User: The target is the NUDIX-family ADP-ribose pyrophosphatase YjhB from Curtobacterium.

Target sequence: MRVRSAAVVIRDESLLVIDRLKDGRNYWVLPGGGVEEGESLREACRRELREETGLEAIIGDLLDVPVDSGAPAAYFAAQVRPGPLVLGGPEIERASELNQYEPRWVEVALLTQIPLVPEAARQAVQLVLKARR

Starting minibinder: MESEEEADEAFLANFFQMLEEIIEEYLDPLDDEDDEDDGAAIIRRLFRRLSPEERRRVERLLRRYSLDDFFLFLRLMKRQVRRRRRRAQ

The predicted pose of the binder on its target:
Amino acid sequence: MRVRSAAVVIRDESLLVIDRLKDGRNYWVLPGGGVEEGESLREACRRELREETGLEAIIGDLLDVPVDSGAPAAYFAAQVRPGPLVLGGPEIERASELNQYEPRWVEVALLTQIPLVPEAARQAVQLVLKARR
Amino acid sequence: MESEEEADEAFLANFFQMLEEIIEEYLDPLDDEDDEDDGAAIIRRLFRRLSPEERRRVERLLRRYSLDDFFLFLRLMKRQVRRRRRRAQ
């Protein structure tokens, strides 16, 4: 287990998510992943965003959401330039009919209808939406 | 080296749990203000609770993650404790 770093990216009223389908279960996560040795939280966040979505990001403010000691993670607001979503090499090699990993833009108006996990990720999105008002 | 790294990652959840407990004990229940300068005090309290083996593991964790990132987590966890206390009122 490693500390994770993840990003909230909202553009044109849509949220960037990773759609997972694994063993018949569908759930959504924010782009992100484990921090590697020698890497800061922000560097990990930018690297994971590029690997998972193909987008280059500017990592902004740390979001004030709870830390789960069993799965410690930091969440950042981030901005990206427009571009096509492209799944990176490692994730493509692991994809199968039973194990899907796909970046998507999802309208924020539908946020309560999607299975975004964990709860801290949902709270992070809410903070960014609140600050935009 | 790899074996120690695997043991340190397994220890990570315990490390964050100890931090949460120390922060809970450290923060004055009647004080609702952020004190951004208390990172050193929290670290000293953490080290007083550690066995020699745990100290070595914590020292490696603190070197692996930047000190700035560690303080970001401390700030988040202090705010988390304060929010929990406000809801309990």

Advisor: All structures and outcomes here are computed rather than measured, with changes in binding reflecting how a structure prediction model rates each variant's interface.

User: What does A13P/D69T do to the binder?

Advisor: The modelled interface improves, and this becomes the running best. In the binder's first helix, A13 only grazes the target, whereas proline rests against target G70. In the fourth helix, T69 keeps contact with target L41 but gives up aspartate's contact with S40 and its hydrogen bond to the L41 backbone. Binder E5 also gains a salt bridge with target R2, and binder L72 reaches L41. An uncharged side chain may suit that leucine's surroundings, but neither mutation can be credited alone.

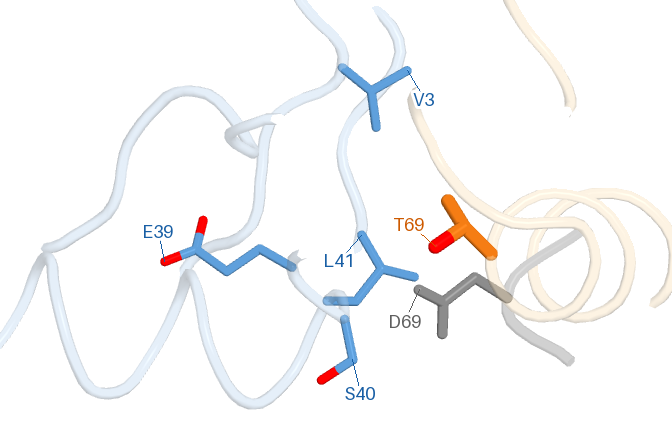
D69T near target V3, E39, S40 and L41, with the old side chain gray, the new one orange and target residues blue. Each close-up shows one of several predicted models, with close polar atoms joined by dashes; the text follows the consensus of the predictions, so the two can differ.

User: What about E9D in the first helix?

Advisor: It ranks about level with the running best and is not kept. Glutamate touches target M1 and R2 and hydrogen-bonds to the R2 backbone, while the shorter aspartate retains only M1. That extra reach seems to matter little.

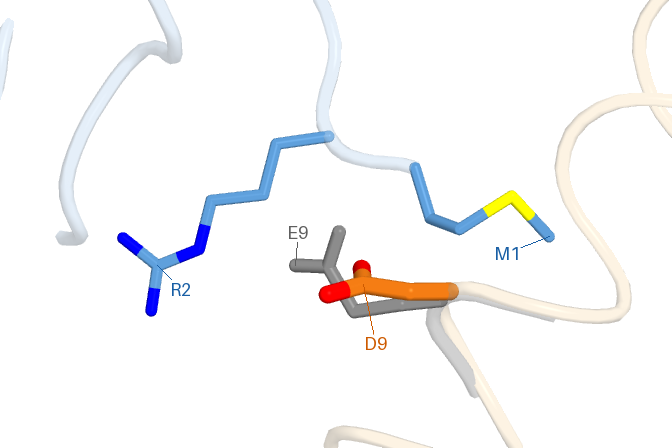
E9D beside target M1 and R2.

User: And Q17E, further along that helix?

Advisor: There is no real change in rank, so Q17 stays. Both side chains merely brush target S69, which probably leaves the added charge little to act on.

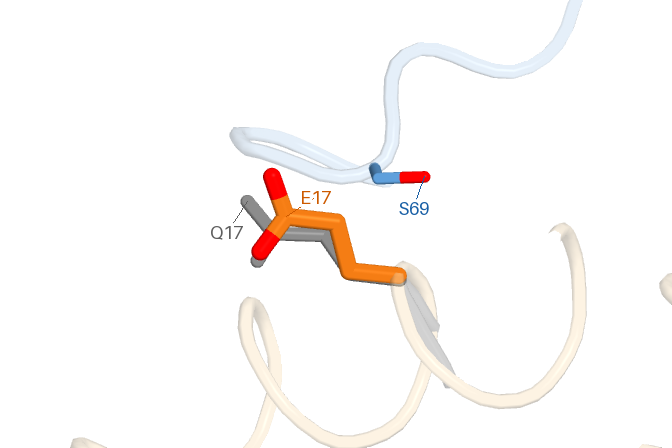
Q17E with target S69.

User: How does Y65W/Q80N fare?

Advisor: It scores below the running best and is dropped. Y65, in the binder's third helix, lies against target V3 and V35, but tryptophan holds only V3. In the fourth helix, N80 still touches target P66 but loses glutamine's hydrogen bond to the V67 backbone, plausibly because it is shorter. Either loss could be responsible.

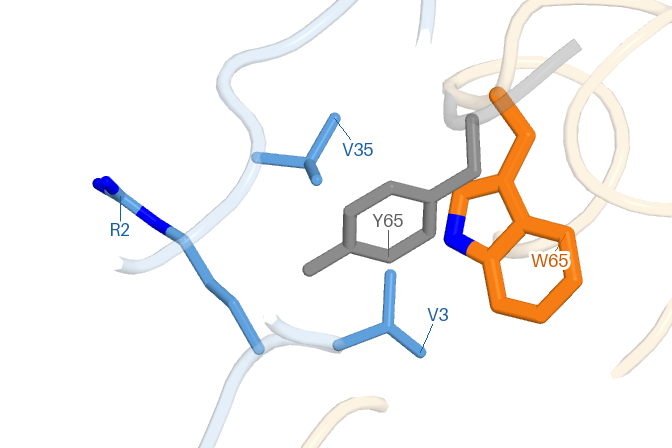
Y65W alongside target R2, V3 and V35.

User: What happens with L72F in the fourth helix?

Advisor: The modelled interface deteriorates sharply, so leucine stays. Phenylalanine meets the same target residues, L41 and L62, while binder R79 loses its packing against target D64. The contacts hardly explain so large a drop, though a rigid ring may fit poorly against these leucines.

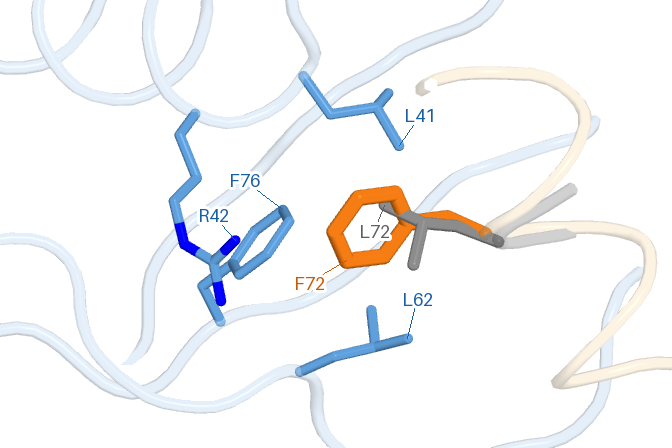
L72F among target L41, R42, L62 and F76.

User: And its neighbour, with F73I?

Advisor: This ranks far lower and is discarded. Binder F73 fills a hydrophobic patch formed by target V3, L41, V67, P72, A73 and A74. Isoleucine reaches only V3, and binder L12 loses its own contact with that valine. Being hydrophobic is apparently not enough here without the ring's size and reach.

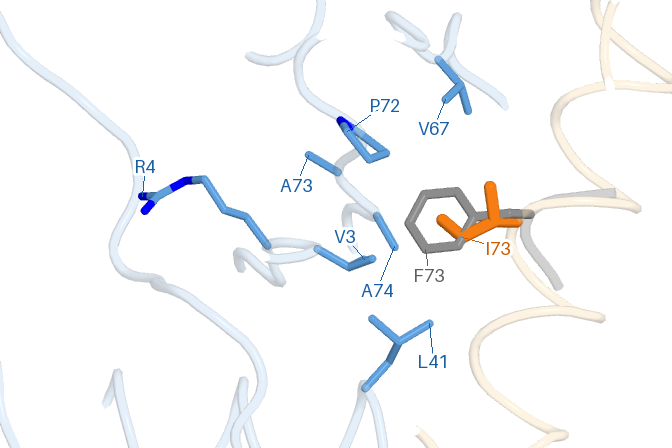
F73I with target V3, R4, L41, V67, P72, A73 and A74.

User: What comes of Y65L/L72W?

Advisor: The pair scores far below the running best and is set aside. The original residues contact target V3 and V35 from position 65, and L41 and L62 from position 72. The model cannot place the variant reliably, so its contacts are unknown. Trouble from a large ring at 72 would agree with L72F, but Y65L may contribute too.

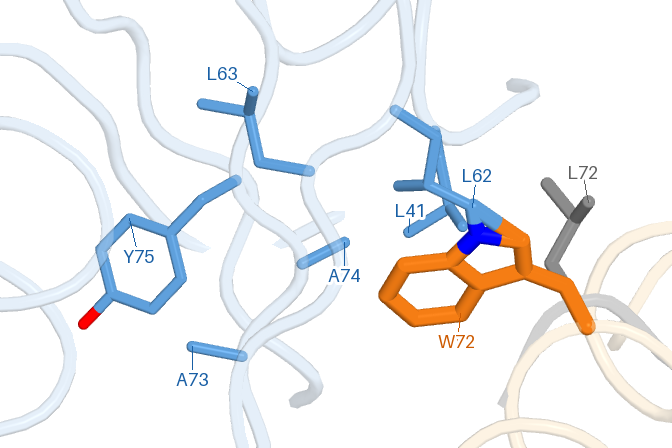
L72W with target L41, L62, L63, A73, A74 and Y75.

User: How about Y65R on its own?

Advisor: It ranks much lower, and tyrosine stays. Where the ring sits against target V3 and V35, arginine only skims them and G38. A flexible, charged side chain is probably a poor cover for two valines.

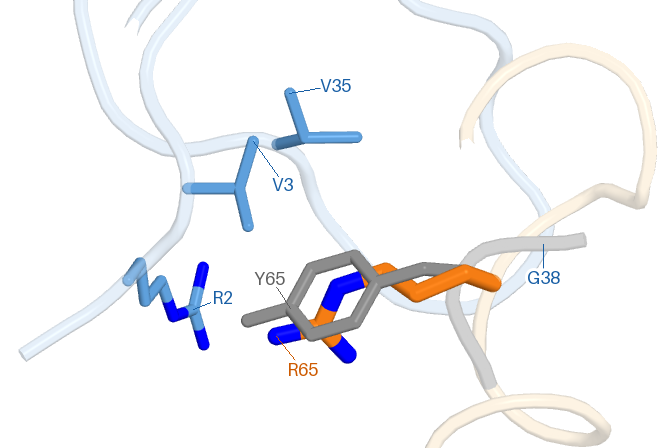
Y65R near target R2, V3, V35 and G38.

User: And Y65Q?

Advisor: The modelled interface deteriorates, though less than with arginine, and the mutation is not kept. Glutamine also makes only glancing contact with target V3 and V35. Since tryptophan misses V35 too, tyrosine's particular shape seems suited to spanning both.

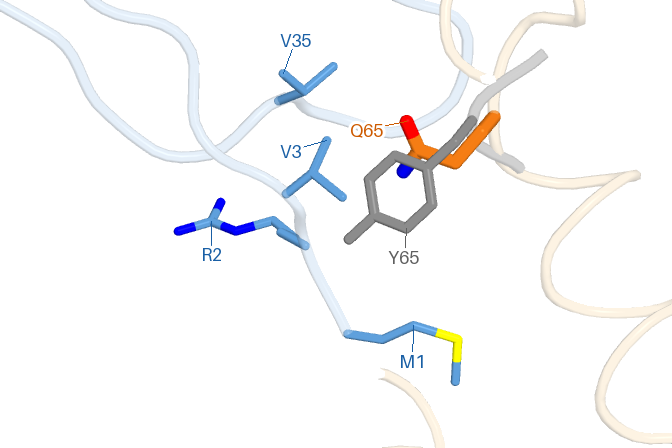
Y65Q near target M1, R2, V3 and V35.

User: What does Q17D/T69N give?

Advisor: It scores about the same, leaving the running best in place. Binder D17 turns a faint contact with target S69 into a hydrogen bond. Binder N69 keeps target L41, adds S40 and hydrogen-bonds to the E39 and L41 backbone. Meanwhile binder E5 loses its salt bridge with target R2, and binder F16 trades target V3 for V67. The gains and losses may cancel, so new hydrogen bonds do not guarantee a higher rank.

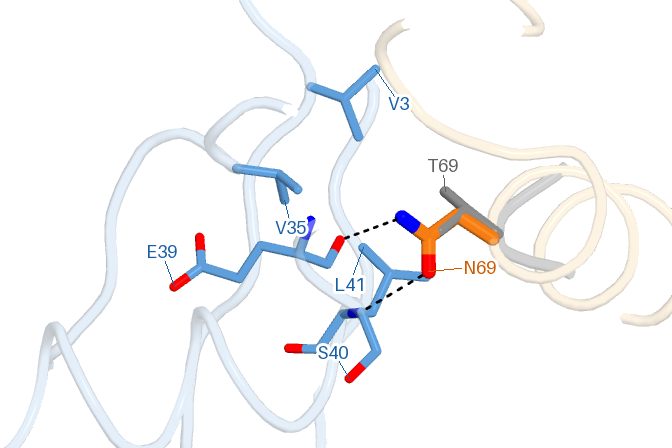
T69N with target V3, V35, E39, S40 and L41.

User: What if the mutations are F73I/R79K?

Advisor: The variant ranks lower and is not carried forward. I73 again keeps only target V3 from phenylalanine's patch, while K79 touches target D64 as arginine does. The drop is smaller than with F73I alone. Binder T69 now reaches V3, but the contacts do not clearly explain why lysine would soften the loss.

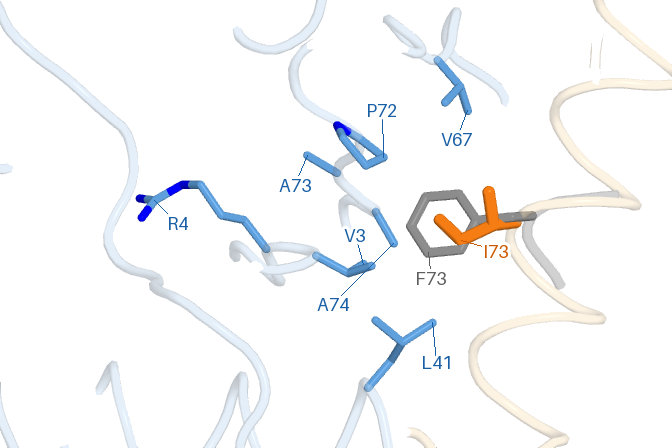
F73I, from the F73I/R79K variant, with target V3, R4, L41, V67, P72, A73 and A74.

User: What about R64F in the third helix?

Advisor: It scores above the running best and takes its place. Binder R64 forms a salt bridge with target E37 but also sits near the like charge of target R2. Phenylalanine lies against E36 and E37 and preserves the backbone-to-backbone hydrogen bond with G38. Binder E9 gains a salt bridge with R2, and binder F16 adds target V67. Relieving the repulsion and laying a ring along the glutamates' nonpolar portions may outweigh the lost salt bridge.

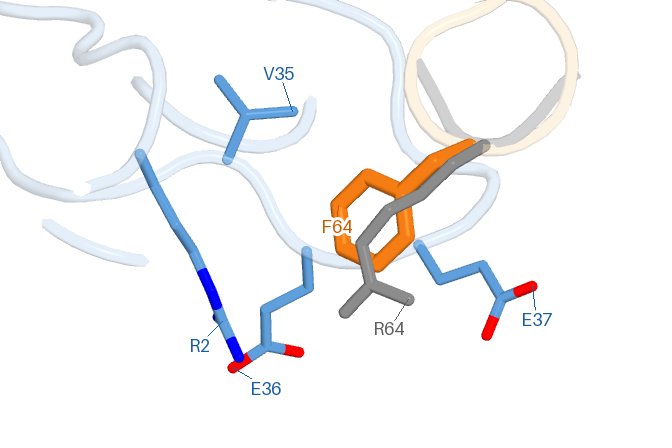
R64F beside target R2, V35, E36 and E37.

User: With F64 in place, what does L76F do?

Advisor: The modelled interface deteriorates, so leucine remains. L76, in the fourth helix, contacts target L62 and V67. Phenylalanine keeps both and adds L63 and D64, but binder F16 loses V67. The ring may crowd this spot despite touching more of the target.

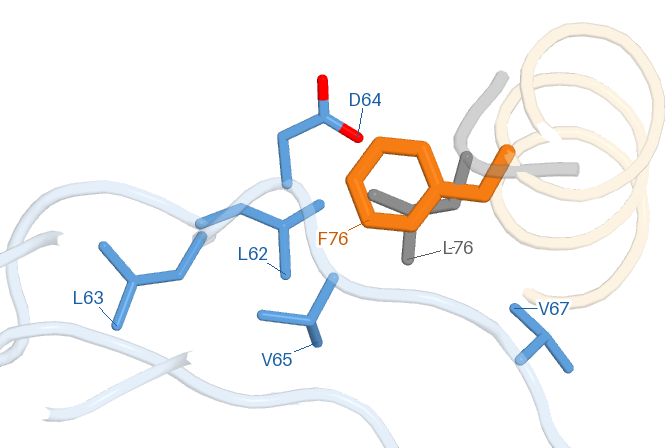
L76F along target L62, L63, D64, V65 and V67.

User: And M1G/L12I?

Advisor: The rank is essentially unchanged, and neither is kept. The binder's first residue has no stable target contact as methionine or glycine. In the first helix, I12 meets target R2, V3 and P72 just as leucine does, suggesting that either aliphatic shape fits.

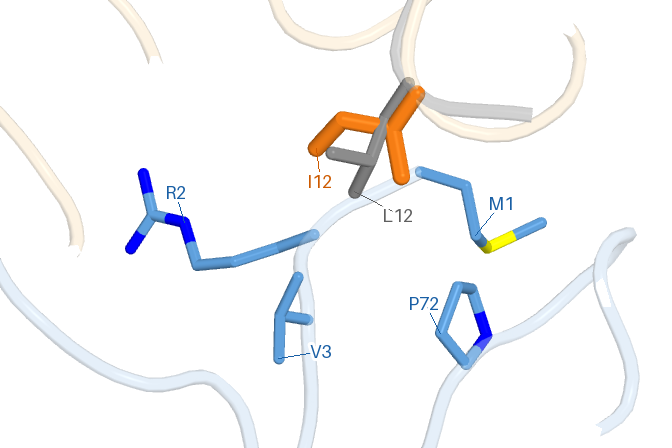
L12I with target M1, R2, V3 and P72.

User: How does P13Y/L76I compare?

Advisor: It falls far below the running best and is dropped. Binder P13 touches target M1 and G70, whereas tyrosine shifts to S69 and G70. Binder E5 loses its salt bridge with target R2, and binder E20 its hydrogen bond to target S69. I76 retains target L62 and V67, though its branching near the backbone suits a helix less well. This step cannot separate a disturbed first helix from a poorer fit at 76.

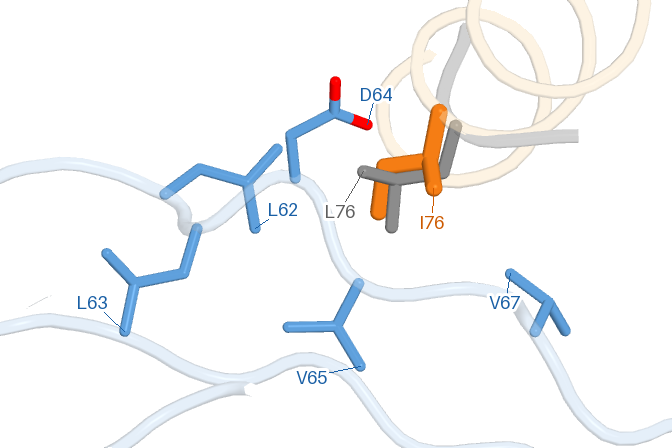
L76I along target L62, L63, D64, V65 and V67.

User: What does R87A change?

Advisor: It scores on a par with the running best, so R87 stays. Near the end of the fourth helix, neither arginine nor alanine makes lasting contact with the target, which probably explains the tie.

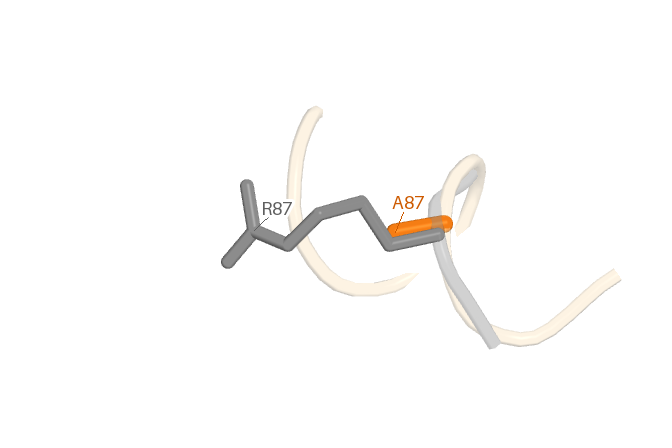
R87A, with no target residue close enough to be drawn.

User: Which design is best overall?

Advisor: The one carrying A13P/R64F/D69T, which ranks above the start and has a confidently predicted interface.

Its sequence is: MESEEEADEAFLPNFFQMLEEIIEEYLDPLDDEDDEDDGAAIIRRLFRRLSPEERRRVERLLRFYSLDTFFLFLRLMKRQVRRRRRRAQ

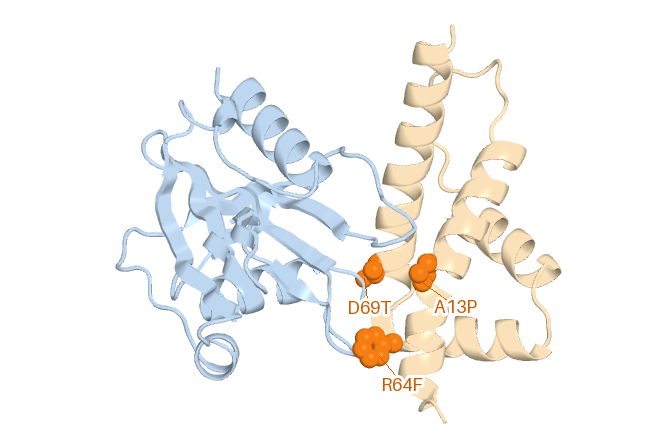
The final complex, with the target pale blue, the binder pale orange and side chains that differ from the start as orange spheres.

User: What does this target want from a binder?

Advisor: The predictions favor a closely fitted hydrophobic core. On the binder, that means phenylalanine at 73 for the patch around target V3, L41 and V67, tyrosine at 65 across target V3 and V35, and leucines at 72 and 76 against target L62. At 64, phenylalanine is preferred to arginine along target E36 and E37. Proline at 13 and threonine at 69 are supported as a pair.

Binder L12 and F16 extend the core over target V3 and P72. Around it, binder E5 and E9 pair with target R2, Q80 hydrogen-bonds to the target's V67 backbone, and R83 pairs with target D64, though these are mostly not tested singly. Binder positions 1, 9, 12, 17 and 87 tolerate the substitutions tried.

The predictions argue against shrinking F73, putting flexible polar residues at 65, introducing rings at 72 or 76, and probably placing positive charge near target R2.